# Shaping a minibinder against acylphosphatase

The target is an acylphosphatase from the Terrabacteria group: MEAVHLLVSGTVQGVGYRAACRRAAESAGATGWVRNLDDGRVEAVVAGSREAVEAMVVWCHEGPRAAVVDRVEAAPLDAPPPGLADRFEVR

The starting binder has 82 residues: MSEELRRLIAEAEEALAANNFRLMVRAHKRLRRYVGRTRRLGLISPEDYRLAQRYLRLMRRRMRRIVREAWESGETFEATVN

Here is the predicted structure of the unmutated complex.
């Protein structure tokens, strides 16, 4: 079980990013969560197999059609955070 | 094959040959948007669709490998896309 913390910058709020992220995570078999930050970035934690986490890091650089992603910062976590739900959450 | 698709494939090939993550993200996004648009409009042949899908898969696999290799070397992966 791998985990990554992600910060996504650009035109990424108000463009369906969080809903698309959940769908991508469900397709990849990953859990975790995604939320909007007050500074306009999107923050996520993604947990799953190495393959699922890698796929989600790549997906986050693309985002949904309406998004313009400028930067993704992906930092591996030593362990999945406690308290993650069974299903990927939009927070 | 359309001139636009030829240029997009050339971009994908350049990004793959250079093993460059930023170039691949750009090439992948542009090619995917082309496929989406031309499918909606009925303007892409089945052969061109299959070719474009092959390059989309190749770039996605390569991008995942680049992320994996950066993490195996102990790096936080950061990329500026635009």
């Amino acid at each position: 079980m791998e985990a990554v913390h992600l910060l996504v910058s650009g035109t990424v709020q108000g463009v369906g990013y969080r809903a698309a992220c959940r769908r991508a995570a469900e397709s990849a078999g990953a859990t975790g969560w995604v939320r909007n930050l007050d500074d306009g970035r999107v923050e996520a934690v993604v947990a799953g197999s190495r393959e699922a986490v890698e796929a989600m890091v790549v997906w986050c650089h693309e985002g949904p059609r309406a998004a313009v992603v400028d930067r993704v910062e992906a930092a591996p976590l030593d362990a999945p955070p406690p308290g993650l739900a069974d299903r990927f959450e939009v927070r | 094959m359309s001139e636009e698709l030829r240029r997009l494939i050339a971009e994908a090939e350049e990004a793959l040959a250079a093993n460059n993550f930023r170039l691949m993200v750009r090439a992948h996004k542009r090619l995917r948007r082309y496929v989406g648009r031309t499918r909606r409009l009925g303007l892409i042949s089945p052969e061109d669709y299959r070719l474009a899908q092959r390059y989309l898969r190749l770039m996605r696999r390569r991008m995942r490998r680049i992320v994996r290799e950066a993490w195996e070397s102990g790096e936080t992966f950061e990329a500026t896309v635009n």

The site combines a target helix, from Arg50 to Glu62, with the loop after it and a strand running to Pro76. The binder lays its second and third helices against this surface. Its tail follows the target's strand, with binder Phe77, Ala79 and Val81 making backbone hydrogen bonds to target Ala74, Val72 and Asp70.

All the structures and outcomes here come from computational predictions of the interface, not from measurement. Each trial mutates the template, the best design so far, and is compared with it.

1. Is the A79L variant predicted to bind worse than the template? Yes, it is. On the binder's strand, leucine keeps alanine's backbone bond to target Val72 and adds contact with target His61. Other contacts shift both ways, with binder Trp71 losing target Val57, for example, so no clear cause emerges. Alanine stays.

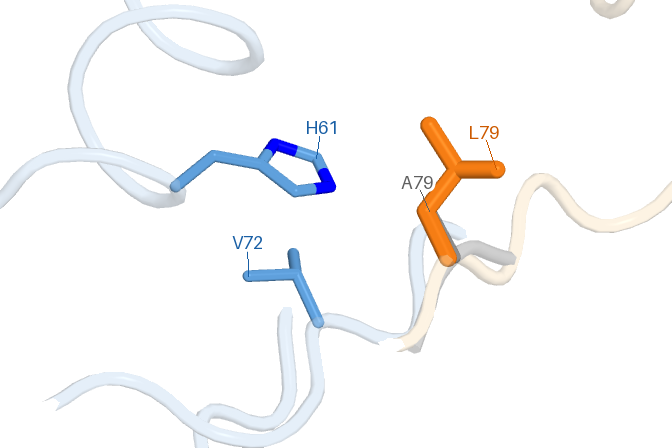
A79L beside target His61 and Val72, with the old side chain gray, the new one orange and the target's residues blue. These views use one predicted model apiece and draw its polar contacts as dashes; the text counts only contacts that most of the models share.

2. Would you class W71F as enhancing affinity, reducing it, or neutral? Enhancing, and by a large predicted margin. On the binder's third helix, tryptophan lies against target Val4, Val53, Val57 and Pro76. Phenylalanine trades Val53 for Ala74 and keeps the rest, suggesting that the smaller ring fits better into this hydrophobic patch between helix and sheet. This variant becomes the template.

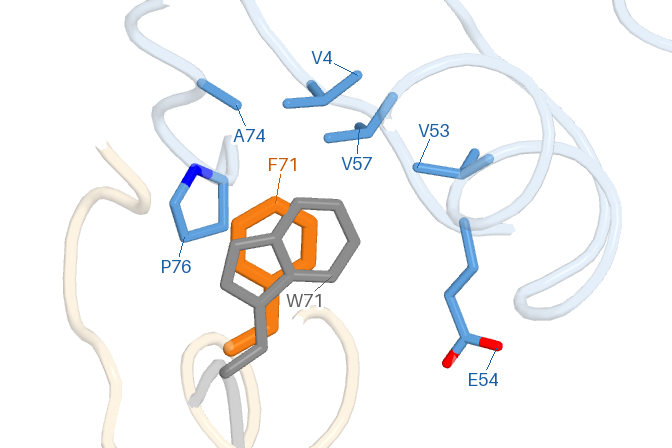
W71F among target Val4, Val53, Glu54, Val57, Ala74 and Pro76.

3. What would you expect M63V and E78Y together to do to binding? They are predicted to weaken it greatly. Valine, like methionine, meets target Val58 from the third helix. On the binder's strand, tyrosine still rests against target Arg71 and Glu73 but gives up glutamate's salt bridge to that arginine. The tail's tip also loses contacts with target His61 and Asp70. Either mutation could be responsible, and neither is kept.

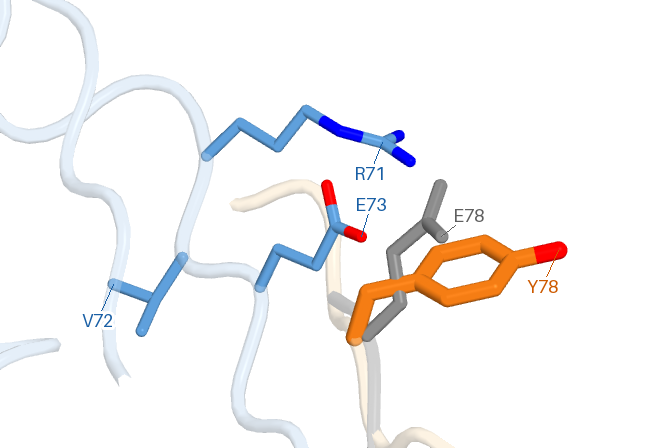
E78Y with target Arg71, Val72 and Glu73.

4. Does G36F with V81I help or hurt? Neither, as modelled. Glycine on the second helix has no lasting contact with the target, whereas phenylalanine reaches target Arg65. In the tail, isoleucine keeps valine's contact with target His61 and its backbone bond to Asp70, while leaning on Asp70 in place of Val69. The added bulk brings no net benefit, and the template stands.

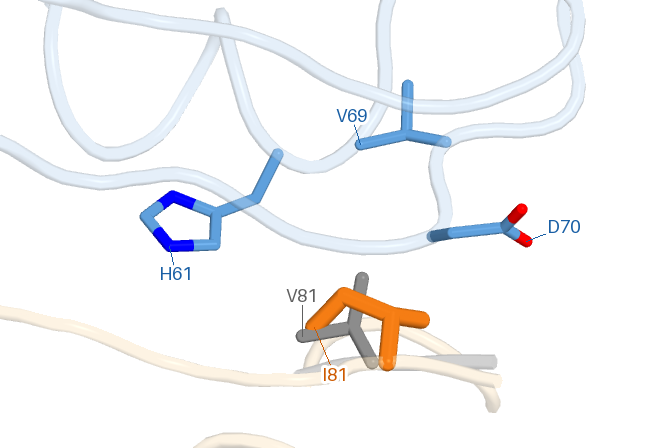
V81I with target His61, Val69 and Asp70.

5. What's the likely effect of R32D? No real change in predicted binding. Aspartate on the second helix puts a negative charge near target Glu62, which would ordinarily be unwelcome. But the arginine it replaces only grazes that glutamate in this template, so the pairing probably matters little. Arginine is retained.

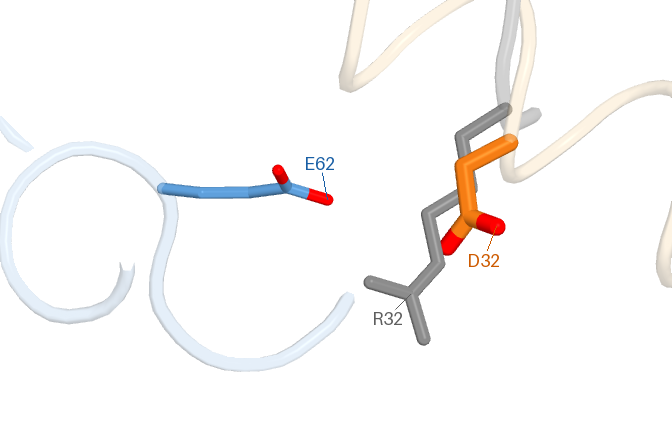
R32D near target Glu62.

6. Is the F71L variant expected to bind worse than the template? Yes. Where phenylalanine spans target Val4, Val57, Ala74 and Pro76, leucine holds only Pro76. Being hydrophobic is apparently not enough: leucine seems to lack the reach and flat face needed to cover this patch. The ring stays.

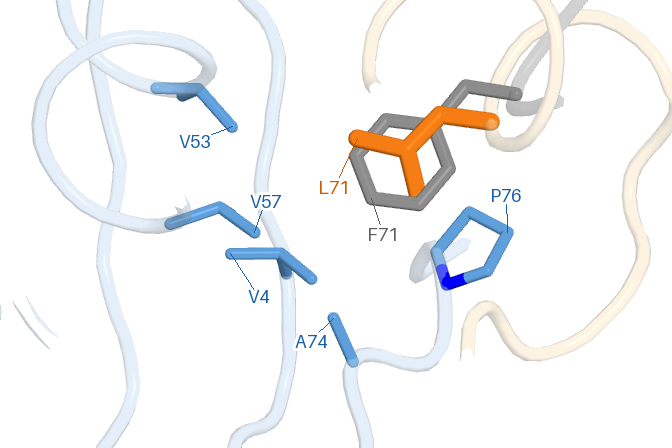
F71L among target Val4, Val53, Val57, Ala74 and Pro76.

7. Does E75V count as affinity-enhancing, affinity-reducing or neutral? Affinity-reducing, by prediction. This position lies in the loop leading to the binder's strand, and glutamate and valine alike merely brush target Pro76. The contacts don't explain the loss, and the mutation is dropped.

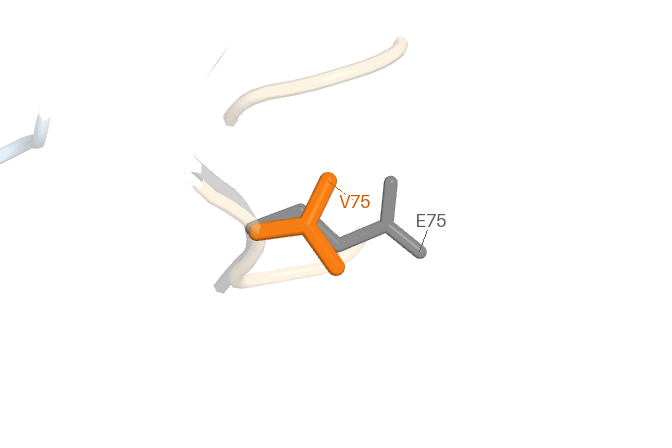
E75V, with no target residue close enough to be drawn.

8. What, if anything, should R68A with F77I do to binding strength? The prediction is a steep fall. On the third helix, alanine keeps arginine's contact with target Glu54 but loses Arg50. On the binder's strand, isoleucine preserves the backbone bond to target Ala74 but loses phenylalanine's contact with His61. Both shorter side chains give up packing, a plausible cause, though their shares cannot be separated. The template is unchanged.

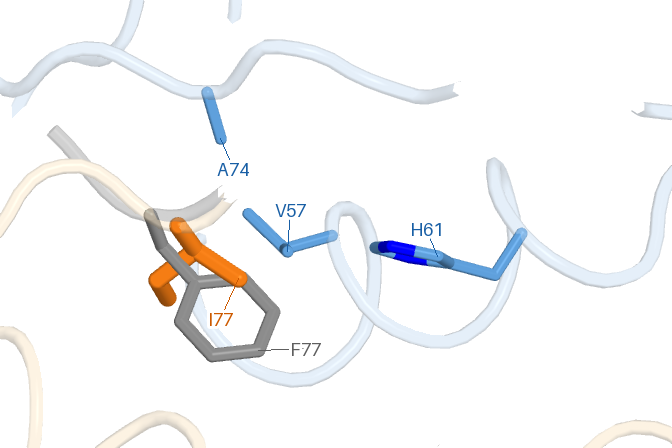
F77I with target Val57, His61 and Ala74.

9. Does K29L help or hurt? It hurts predicted binding. From the second helix, lysine lies against target Glu62, which leucine hardly reaches. A long, flexible, positively charged side chain probably suits this acidic residue and the nearby backbone oxygens better than a branched hydrocarbon does. Lysine remains.

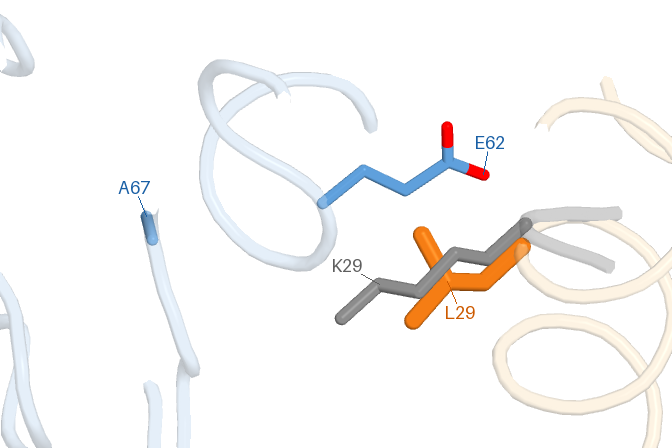
K29L with target Glu62 and Ala67.

10. What is V81A likely to do? It brings a large loss in computed binding. Valine nestles against target His61 and Val69 and bonds to the backbone of Asp70. Alanine holds no lasting contact, and neighboring binder Asn82 lets go of target Asp70 too. The valine side chain appears to pin the tail where its hydrogen bonds can form, and it stays in the template.

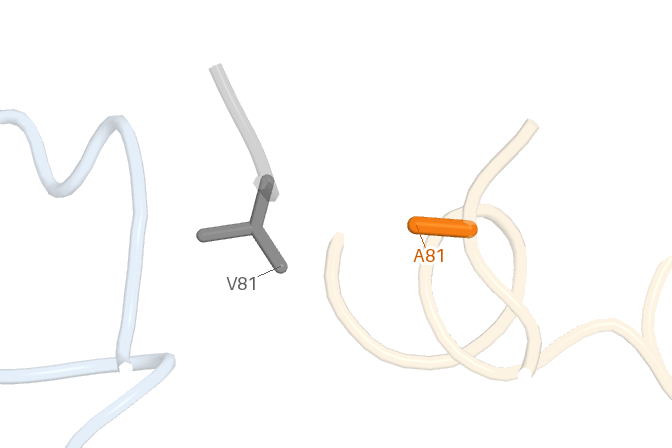
V81A, with the old binder laid onto the new pose and no target residue near enough to be drawn.

11. Is the variant with R68Q and E75W predicted to bind worse than the template? Yes, far worse. Glutamine keeps arginine's contacts with target Arg50 and Glu54 and removes a positive charge from beside Arg50. In the binder's loop, tryptophan loses even glutamate's faint touch on target Pro76. Elsewhere, binder Lys29 slips off target Glu62. Relieving an apparent repulsion guarantees nothing, though neither mutation can be singled out. Both are discarded.

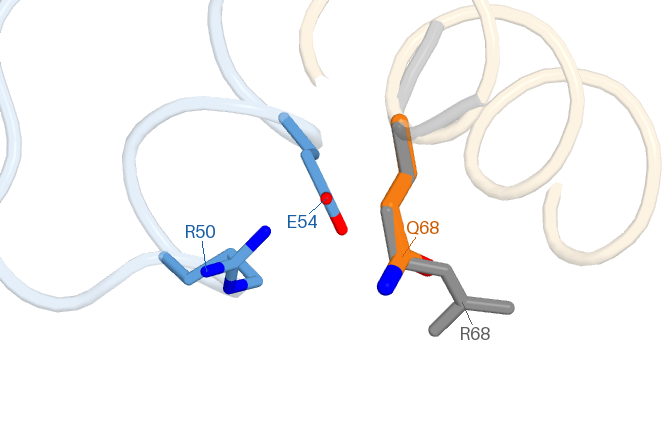
R68Q with target Arg50 and Glu54.

12. Should we call A79E enhancing, reducing or neutral? Neutral for predicted affinity. Glutamate makes the same backbone bond to target Val72 as alanine and adds no contact of its own. The backbone seems to do the work here, although the earlier loss with leucine warns that not every side chain is tolerated. The template keeps alanine.

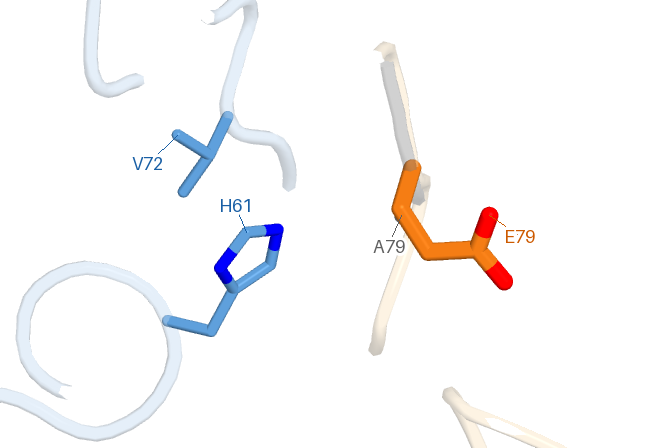
A79E with target His61 and Val72.

13. What would you expect from F71N together with A79Y? Much weaker binding is predicted. Asparagine only skims target Glu2 and Pro76, leaving the hydrophobic patch that phenylalanine covers. Tyrosine maintains the backbone bond to target Val72. Given the result for F71L, losing the ring probably contributes, but the tyrosine may also cost something. Neither goes forward.

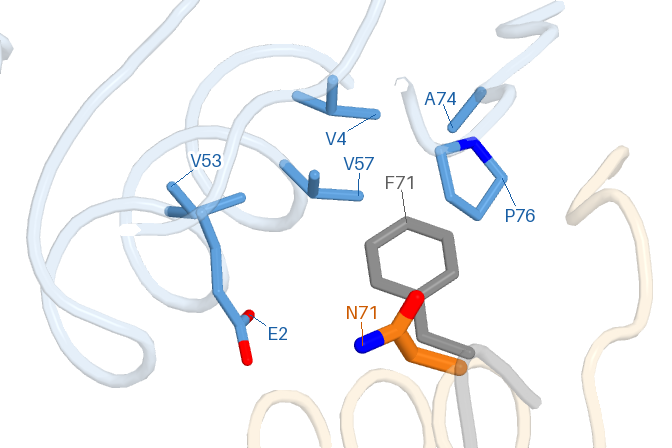
F71N among target Glu2, Val4, Val53, Val57, Ala74 and Pro76.

14. Do R33I and E78T together help or hurt? They help predicted binding. On the second helix, isoleucine replaces arginine's hydrogen bond to the backbone of target Arg65 with packing against that residue. Threonine stays against target Arg71 and Glu73, shedding both glutamate's salt bridge to the former and its like-charge encounter with the latter. Binder Lys29 also gains hydrogen bonds to the backbone of target Glu62 and Pro64. Less repulsion and a better seated lysine may explain the gain, but the credit belongs to the pair, and both enter the template.

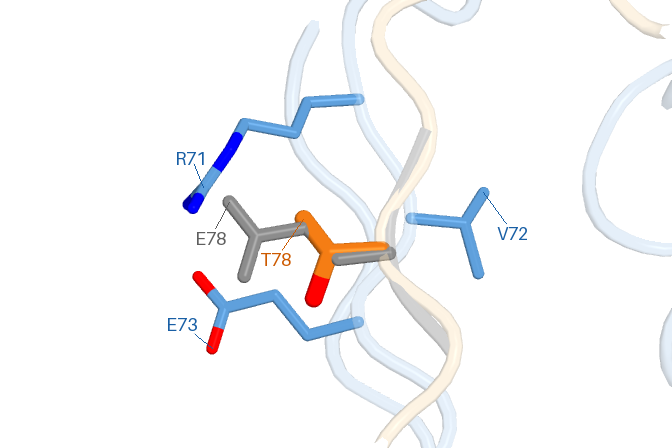
E78T with target Arg71, Val72 and Glu73.

15. What's the likely effect of F71Y? A large loss in modelled binding. Tyrosine retains target Val4 and Pro76 but loses Val57 and Ala74, and binder Arg68 loses a salt bridge to target Glu51. The only addition is a hydroxyl, which needs both room and a hydrogen-bond partner and may keep the ring from settling into this nonpolar patch. Phenylalanine stays.

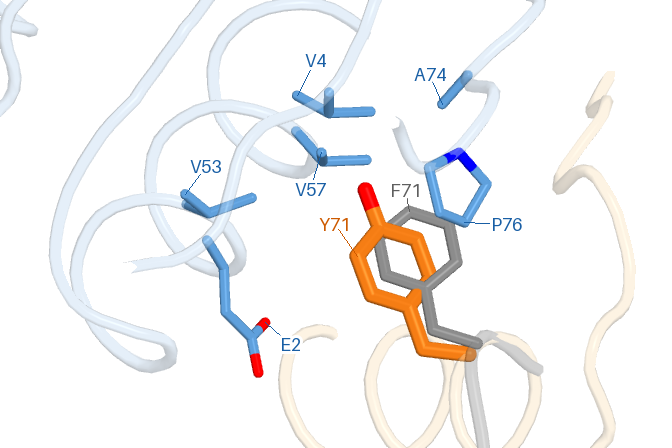
F71Y among target Glu2, Val4, Val53, Val57, Ala74 and Pro76.

16. Is V81I alone predicted to bind worse than the template? No, it is about equivalent. Isoleucine loses target Val69 but preserves the contact with His61 and the backbone bond to Asp70. Binder Asn82 moves its hydrogen bond from target Asp70 to the backbone of Val69. Either branched side chain seems able to secure the tail, and the template keeps valine.

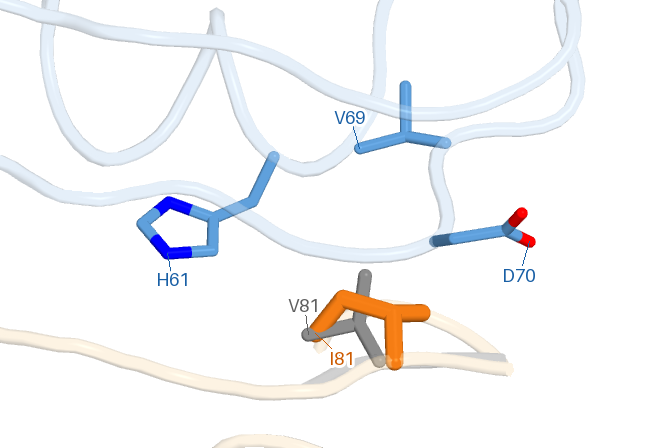
V81I beside target His61, Val69 and Asp70.

17. How would you classify F21I with V81S: enhancing, reducing or neutral? They sharply reduce predicted affinity. On the second helix, isoleucine still meets target His61, as phenylalanine does. Serine keeps the backbone bond to target Asp70 but loses valine's contacts with His61 and Val69. Binder His28 and Lys29 also lose hydrogen bonds to target Glu62. The echo of V81A casts suspicion on serine without clearing F21I, and both are dropped.

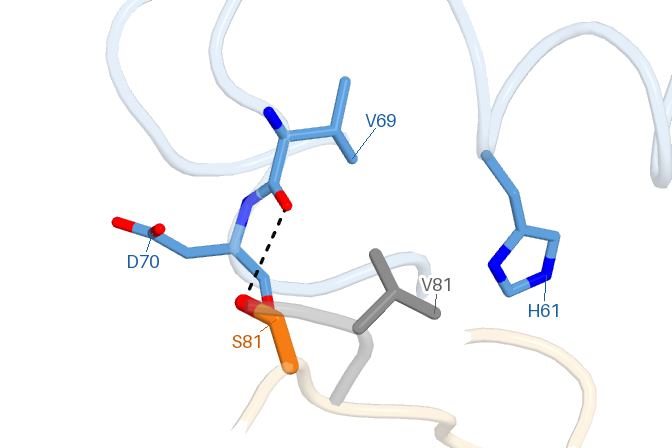
V81S with target His61, Val69 and Asp70.

18. What would you expect R32D and V81I together to do to binding? Next to nothing, by prediction. In this template binder Arg32 forms a salt bridge with target Glu62, and aspartate replaces that attraction with a like charge. Isoleucine again holds target His61 and the backbone of Asp70 while losing Val69. Since V81I alone is neutral, the salt bridge appears to be worth little. Neither mutation is adopted.

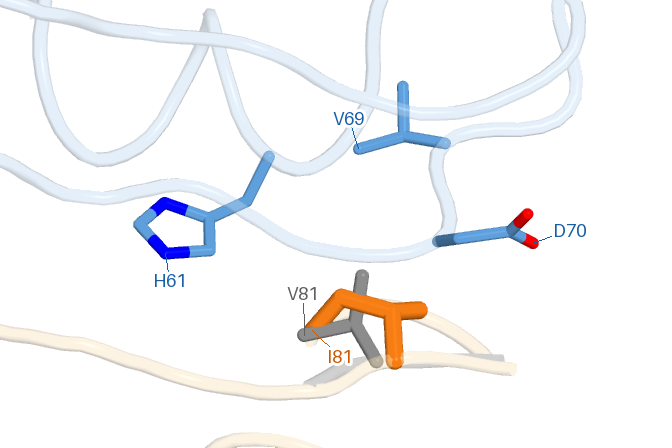
V81I shown with target His61, Val69 and Asp70.

The best design overall carries R33I, W71F and E78T, and is predicted to bind far better than the start: MSEELRRLIAEAEEALAANNFRLMVRAHKRLRIYVGRTRRLGLISPEDYRLAQRYLRLMRRRMRRIVREAFESGETFTATVN

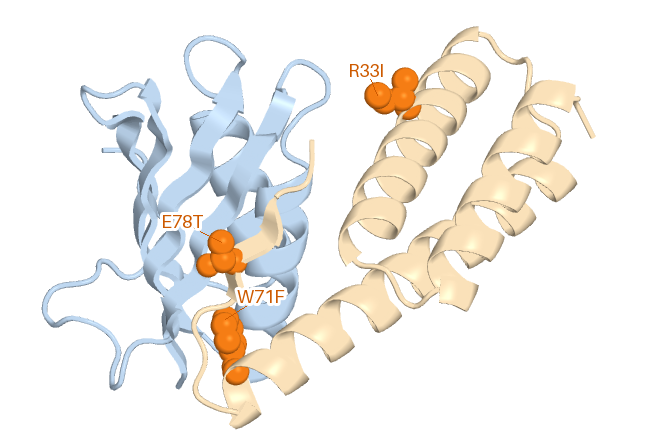
The whole final complex, with the target pale blue, the binder pale orange and the side chains that differ from the start as orange spheres.

So what does this target want from a binder? Most clearly, the predictions favor phenylalanine at binder position 71, covering target Val4, Val57, Ala74 and Pro76. Tryptophan, tyrosine and leucine all fare worse, so shape seems to matter as much as hydrophobicity. They also favor a tail paired with the target's strand and anchored against target His61 by valine or isoleucine at binder position 81.

Near target Glu62, the predictions favor the long, charged binder Lys29, while the charge at binder position 32 matters little. Binder Ile33 and Thr78 are favored as a pair. Binder Arg68 and Phe77 look worth keeping, though that evidence comes only from combined mutations.

The predictions argue against shrinking the anchor at binder position 81, adding polarity at 71, or placing leucine at 29 or 79 or valine at 75. On this surface, they reward a close fit at the hydrophobic anchors more reliably than extra bulk or a salt bridge.